# Mutating a minibinder against beta-lactamase

Target beta-lactamase sequence: MNVIIERLQLAGLFVLFWMWSFPLFAEDTIYRDDLEEVFRNHTTDGTFVLYDVSADTLTVVGANRASTRFIPASTFKVANSLIALDLGVVADENEVVPYGGKPQPFKAWEKDMSLREAIRVSNVPVFQEVARRVGLGQYQRYLEVLAYGNQQTGTDVEHFWLKGPLEISALEQVRFLTSLAQETLPISSKTQKAVRDILRTDHSGRSTLYAKSGWTNTPSPDLGWYVGWVERSDEFYVFALNIDIHSRSDAKLRKQLAYEFLSTFGIF

Starting minibinder sequence, 83 residues: SEDDKKDLKELEKILDELDKALKKGAGEEVIKKVARKLMRFLQKVDLDDEETDKRFEIFWKEDPKKLIEDMFEMAIEKMAILN

The two are predicted to dock like this:
Amino acid sequence: MNVIIERLQLAGLFVLFWMWSFPLFAEDTIYRDDLEEVFRNHTTDGTFVLYDVSADTLTVVGANRASTRFIPASTFKVANSLIALDLGVVADENEVVPYGGKPQPFKAWEKDMSLREAIRVSNVPVFQEVARRVGLGQYQRYLEVLAYGNQQTGTDVEHFWLKGPLEISALEQVRFLTSLAQETLPISSKTQKAVRDILRTDHSGRSTLYAKSGWTNTPSPDLGWYVGWVERSDEFYVFALNIDIHSRSDAKLRKQLAYEFLSTFGIF
Amino acid sequence: SEDDKKDLKELEKILDELDKALKKGAGEEVIKKVARKLMRFLQKVDLDDEETDKRFEIFWKEDPKKLIEDMFEMAIEKMAILN
């Protein structure tokens, strides 16, 4: 009884501090516990978070999981591209970055390519070259500037987004991507425009989908991400999905379930 | 496309086979056999199996765990494209 009251009082104080220091994330939060069955129908567990910017309304499926931090894996390529471009370690998203000339396991990685190209083929050597140019000190600074998850890099400049300690929740992904979608991050507008452009994934009528997938095998079960937004005229619908992956064959569910939720809400 | 759906299904099958072998703690030769199969699939547009196997043996000998991790990264991005 008293512990519950104390936790509610602390939550109340946190809300008041948030209102004084930062805007509330959303005017309304809608919990759709009924839609948790979408995950169960595919024999998995997950969360889906949707922010309708115009309505200032956050919709949450799987509320406890929505605030749980996980390794971002390849979804960090969004923030990494922003950091690299804003810092100027590459001049623009089309500057060719060398893969380094060392033998690689895959022929596709033995190619100098731009950030735009490298995202699409997961060119690890190119992103490792980018990470070495950025350096841990600048990553630590930019993760704070972007308010990106737990903001932890540890000591491994080439793997902190793949093996930890960097972690981010679905709610935090949506907050970050809302700022990117609206170009309100505290970095150059040119950089934000460039990264938005490389994330363009799909379209349907007047709607454009911007997205990035991710997968981490560090936790058990494995975790899959699908995060992004839909832009329709001046409307933004920002989302983040994560699911448990019980076998590698479940990887398709990341995109499939994100599309299913977006369709259910009439967005895409 | 119909070819993309077939490739996705084959990739998912190979990945599941490898994941099961790793989780069971299968012997190195079993894991190596499945890992080679995955590498051949991932490179079939770019390289024939002989050239792929040559690269596989080099990088397997150097660091088999890293090679498997690199293959999973490549496979994850390829599945996103095929879906």

## The site

One side of the target site was the stretch from Pro103 to Glu110, where Pro105, Phe106 and Trp109 offered nonpolar surface to binder helices 2, 3 and 4. Helix 4 also lay across target Ser122, Lys212 and Trp215. On the other side, helices 1 and 4 approached a basic target helix carrying Arg248, Lys252, Arg254 and Lys255.

All structures here were predicted, and the binding outcomes were computed from their interfaces rather than measured. Each step made one mutation in the template, meaning the best binder so far.

## Step 1: L15V

Versus the template, L15V was predicted to bind better. In helix 1, Leu15 had rested against target Arg248, and the shorter, branched valine touched both Arg248 and Ser249. Elsewhere, binder Ile76 met target Ala251, while binder Glu73 lost its salt bridge to target Lys77. The smaller side chain may have let the helices settle closer. Val15 was carried forward.

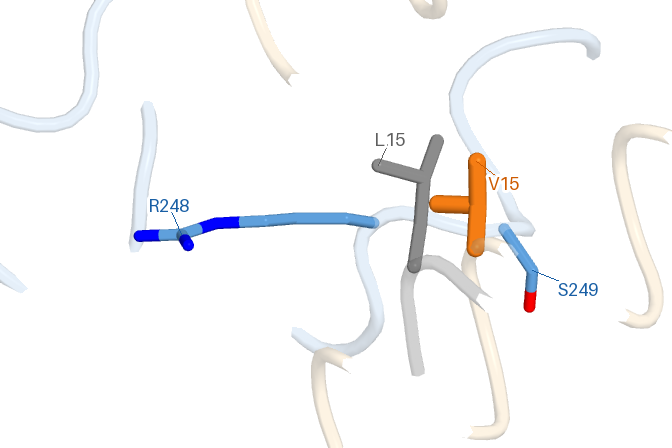
L15V beside target Arg248 and Ser249, with the old side chain gray, the new one orange and target residues blue. In every panel, a dashed line is a polar contact in that particular model; the text goes by what most predictions agree on, which may be fewer bonds.

## Step 2: D19G

D19G likely disfavored complex formation, according to the prediction. Asp19 in helix 1 had held target Arg248 through packing, a salt bridge and a hydrogen bond to its backbone. Glycine, having no side chain, kept no lasting contact. Hydrogen bonds from binder Asp16 and Lys23 to target Ser249 and His246 also disappeared, suggesting that the aspartate steadied its neighbors. Asp19 stayed.

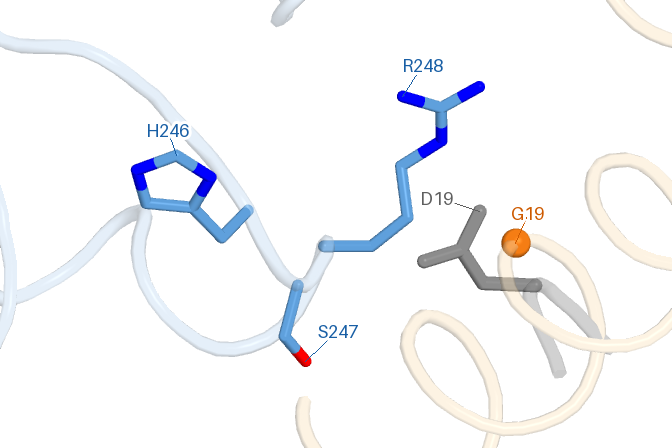
D19G near target His246, Ser247 and Arg248.

## Step 3: N83R

With N83R, the binder was expected to hold the target far less strongly. The C-terminal Asn83 had only grazed target Lys252, Lys255 and Gln256. The variant could not be placed reliably, so repulsion between arginine and those lysines was only a plausible explanation. The mutation was dropped.

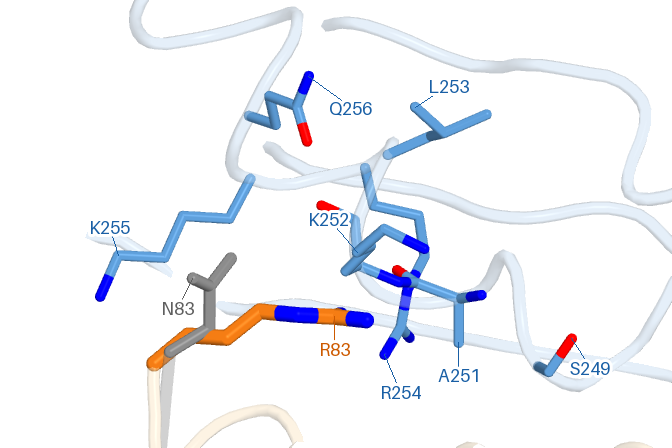
N83R laid onto the template's pose, near target Lys252, Lys255 and Gln256.

## Step 4: E73H

For binding to the target, E73H was computed to be beneficial. In helix 4, Glu73 had hydrogen-bonded to target Ser74, whereas histidine lay against target Leu162 and Trp215. The backbone of binder Ala80 also gained a hydrogen bond to target Lys255. A largely neutral ring probably suited these nonpolar neighbors better than a carboxylate left without a salt bridge. His73 joined the template.

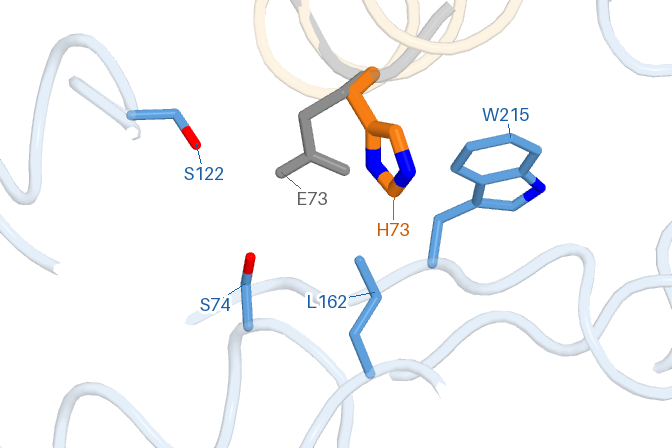
E73H among target Ser74, Ser122, Leu162 and Trp215.

## Step 5: R55D

The R55D substitution greatly reduced predicted affinity. From helix 3, Arg55 had formed a salt bridge with target Glu110 and a hydrogen bond to the backbone of target Gln104, despite the like charge of target Lys107 nearby. Aspartate made no consistent contact, probably because it was too short and shared the glutamate's charge. Arg55 was retained.

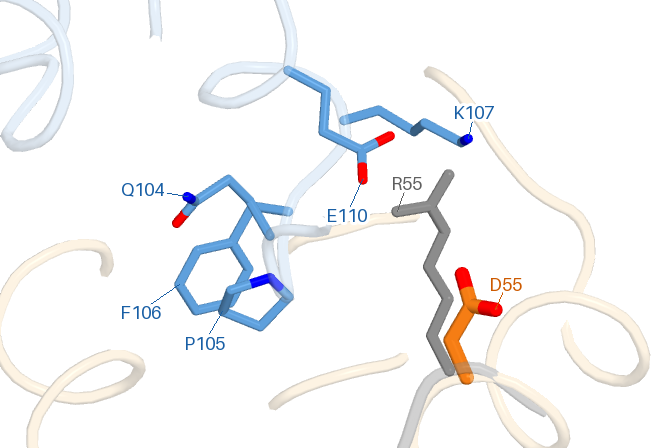
R55D near target Gln104, Lys107 and Glu110.

## Step 6: Q43N

Q43N left the design about as good a binder in the model. Like Gln43 in helix 2, asparagine hydrogen-bonded to the target backbone at Pro105 and Lys107. The shorter amide no longer touched target Phe106, but binder Leu42 now did, perhaps compensating. The template kept Gln43.

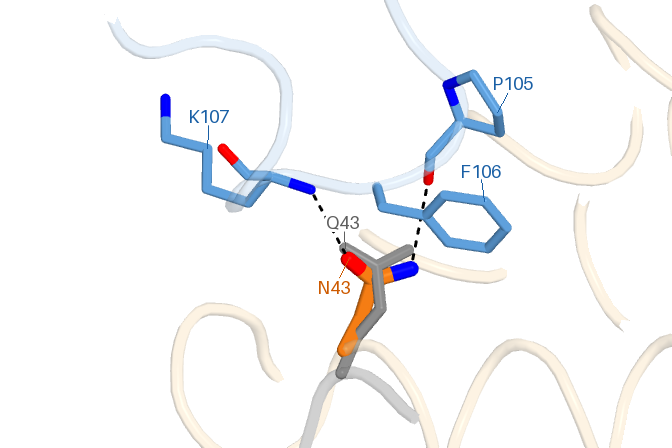
Q43N beside target Pro105, Phe106 and Lys107.

## Step 7: H73R

Versus the template, H73R was predicted to bind about equally well. Arginine kept the contact with target Trp215, lost that with Leu162 and came near the target's positive Lys163. Histidine and arginine both reached the tryptophan and both lacked glutamate's negative charge, so either feature might explain their similar standing. His73 remained.

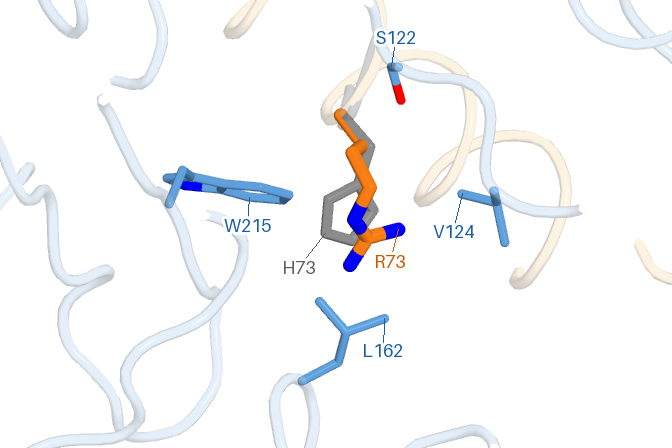
H73R with target Ser122, Val124, Leu162 and Trp215.

## Step 8: N83Q

In the model, N83Q likely favored complex formation. In this template, Asn83 hydrogen-bonded to the backbone of target Lys252, and its own backbone bonded to target Lys255. Glutamine kept the first bond, lost the second and nestled against both lysines. Its extra methylene plausibly added packing without adding charge. Gln83 was carried forward.

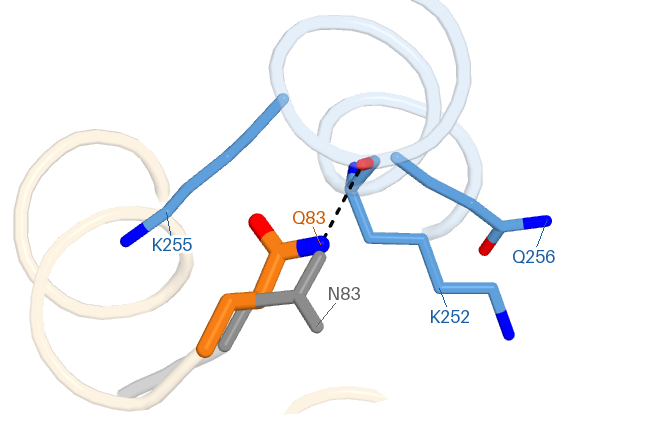
N83Q beside target Lys252, Lys255 and Gln256.

## Step 9: E77T

With E77T, the binder was expected to bind less strongly. Glu77 in helix 4 had touched target Ser122 and formed a salt bridge with target Lys212. Threonine still touched the serine and added a hydrogen bond to it, but that apparently could not replace the charge pair. Binder Glu12 also lost contact with target Lys252, and binder Ile76 with target Arg248 and Arg254. Glu77 stayed.

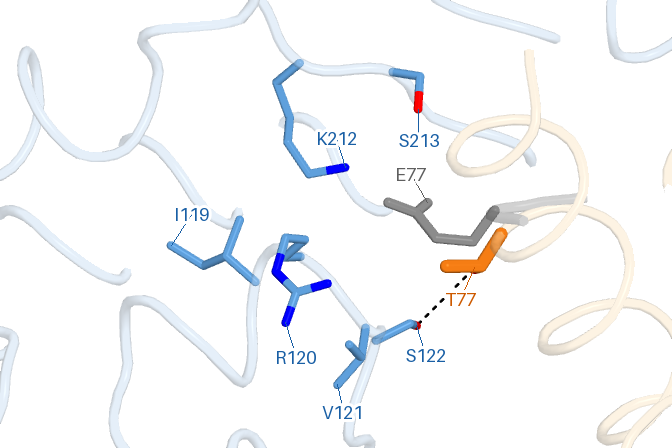
E77T near target Ser122 and Lys212.

## Step 10: M79R

For predicted binding, M79R was highly detrimental. Met79 in helix 4 had only brushed target Arg248, Ser249, Ala251 and Lys252, yet the variant yielded no trustworthy arrangement of the complex. A positive charge facing this basic helix may have been the cause, which would make even a lightly touching position selective. Met79 was kept.

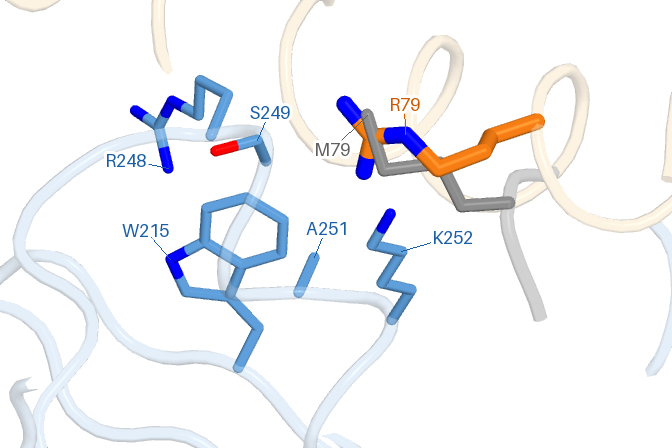
M79R near target Trp215, Arg248, Ala251 and Lys252.

## Step 11: A80R

The A80R substitution reduced computed affinity. In helix 4, the hydrogen bond between the Ala80 backbone and target Lys255 gave way to one from arginine to the backbone of target Arg120. Binder Glu12, Arg55 and His73 lost their packing against target Lys252, Lys107 and Leu162, respectively. Such scattered losses suggested that the bulky side chain had shifted the binder. Ala80 remained.

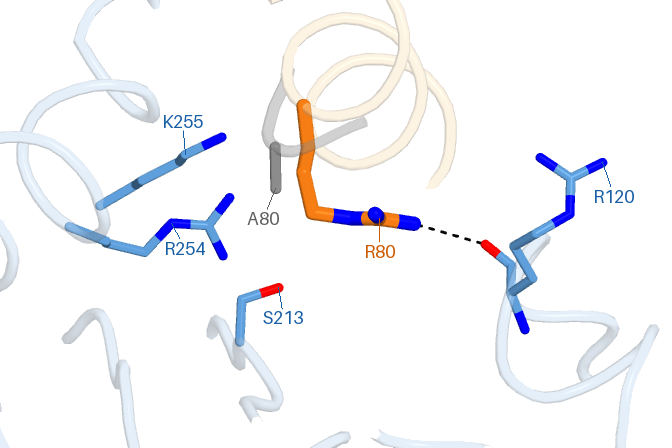
A80R among target Arg120, Ser213, Arg254 and Lys255.

## Step 12: E77Q

E77Q left the design a weaker binder in the prediction. Glutamine still touched target Ser122 and bonded to the backbone of target Arg120, but the salt bridge to target Lys212 was gone. Binder Glu12, His73 and Ile76 also lost their respective links to target Lys252, Leu162 and Arg254. Because glutamine nearly matches glutamate in shape, this result and E77T together pointed to the importance of the charge. Glu77 was retained.

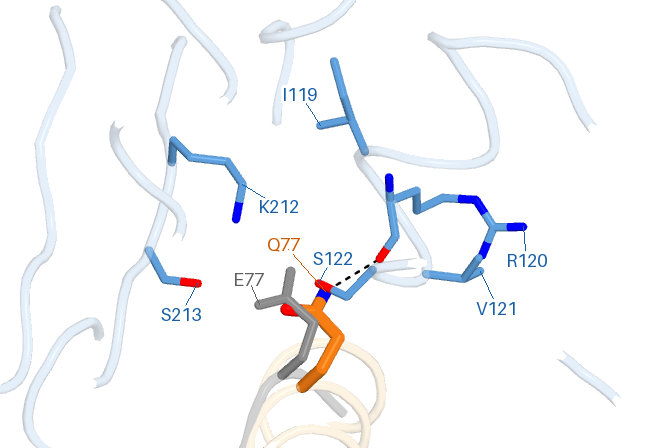
E77Q near target Arg120, Ser122 and Lys212.

## Step 13: D70W

Versus the template, D70W was predicted to bind far worse. Asp70 in helix 4 had sat against target Phe106 and Trp109. Aromatic neighbors often suit tryptophan, but this variant had no dependable placement, possibly because the large ring lacked room. Asp70 stayed.

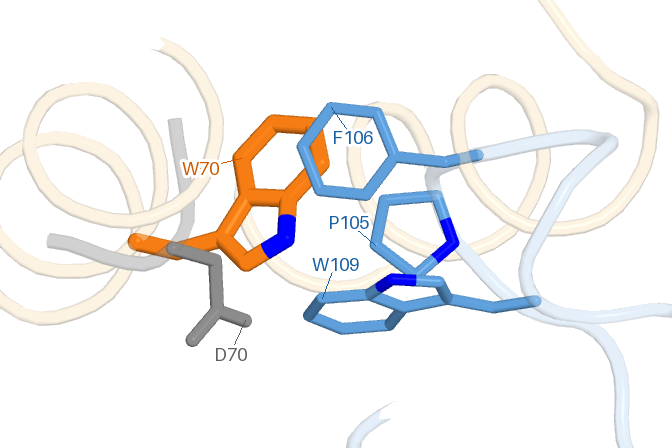
D70W laid onto the template's pose, beside target Pro105, Phe106 and Trp109.

## Step 14: F72W

F72W was modelled as strongly disfavoring complex formation. Both rings at this helix 4 position contacted target Trp215 and Arg248. Binder Glu12 and Asp16 gained contacts with target Ser249, and binder Glu69 with target Asn217. Meanwhile, binder Ile76 parted from target Arg248, and binder Ala80 lost its bond to target Lys255. These mixed changes did not explain so large a drop. Phe72 was kept.

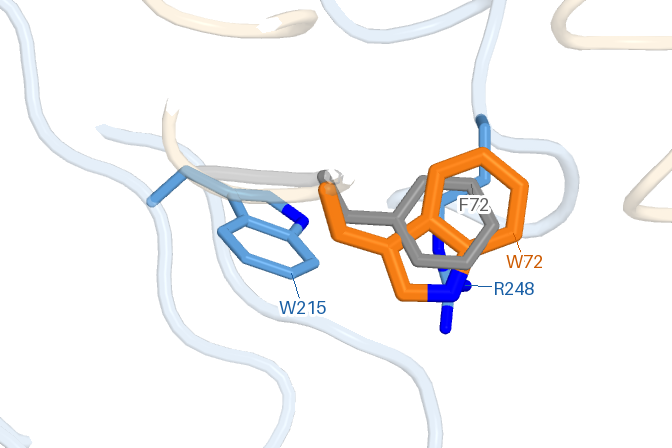
F72W beside target Trp215 and Arg248.

## Step 15: Q83R

With Q83R, the binder was expected to bind less strongly. Arginine gave up glutamine's hydrogen bond to target Lys252 and its packing against Lys252 and Lys255. It formed a salt bridge with target Asp202 but brought its charge close to Lys255, and binder Arg55 no longer rested on target Lys107. As with N83R, positive charge seemed ill suited to this basic patch. Gln83 remained.

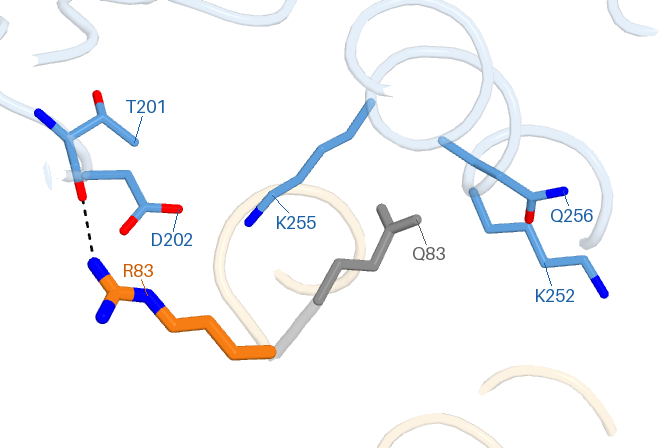
Q83R near target Asp202, Lys252 and Lys255.

## The resulting design

The best design combined L15V, E73H and N83Q. It was predicted to bind far better than the starting design, and its interface was modelled with confidence.

Final sequence: SEDDKKDLKELEKIVDELDKALKKGAGEEVIKKVARKLMRFLQKVDLDDEETDKRFEIFWKEDPKKLIEDMFHMAIEKMAILQ

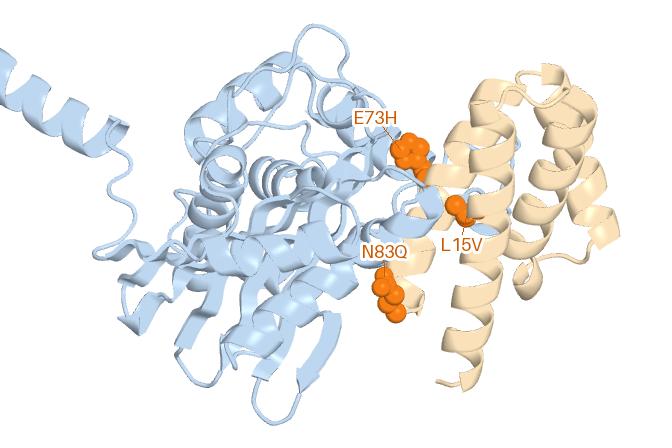
The whole final complex, with the target pale blue, the binder pale orange and the side chains changed by L15V, E73H and N83Q as orange spheres.

## What this target wants from a binder

The predictions favored complementary charges, with binder Asp19, Arg55 and Glu77 paired with target Arg248, Glu110 and Lys212, respectively. Around target Pro105, Phe106 and Trp109, the interface used compact Asp70 and an amide at binder position 43, either glutamine or asparagine. The binder's nonpolar Met39, Phe59, Leu67, Met71 and Met74 also covered this patch, although they were never varied.

Against target Trp215, the predictions favored phenylalanine at binder position 72 and histidine or arginine at 73. Along the basic target helix, they preferred uncharged binder residues: valine at 15, methionine at 79, alanine at 80 and glutamine at 83. They disfavored arginine at 79, 80 or 83, tryptophan at 70 or 72, and every tested replacement that broke the salt bridge at 19, 55 or 77.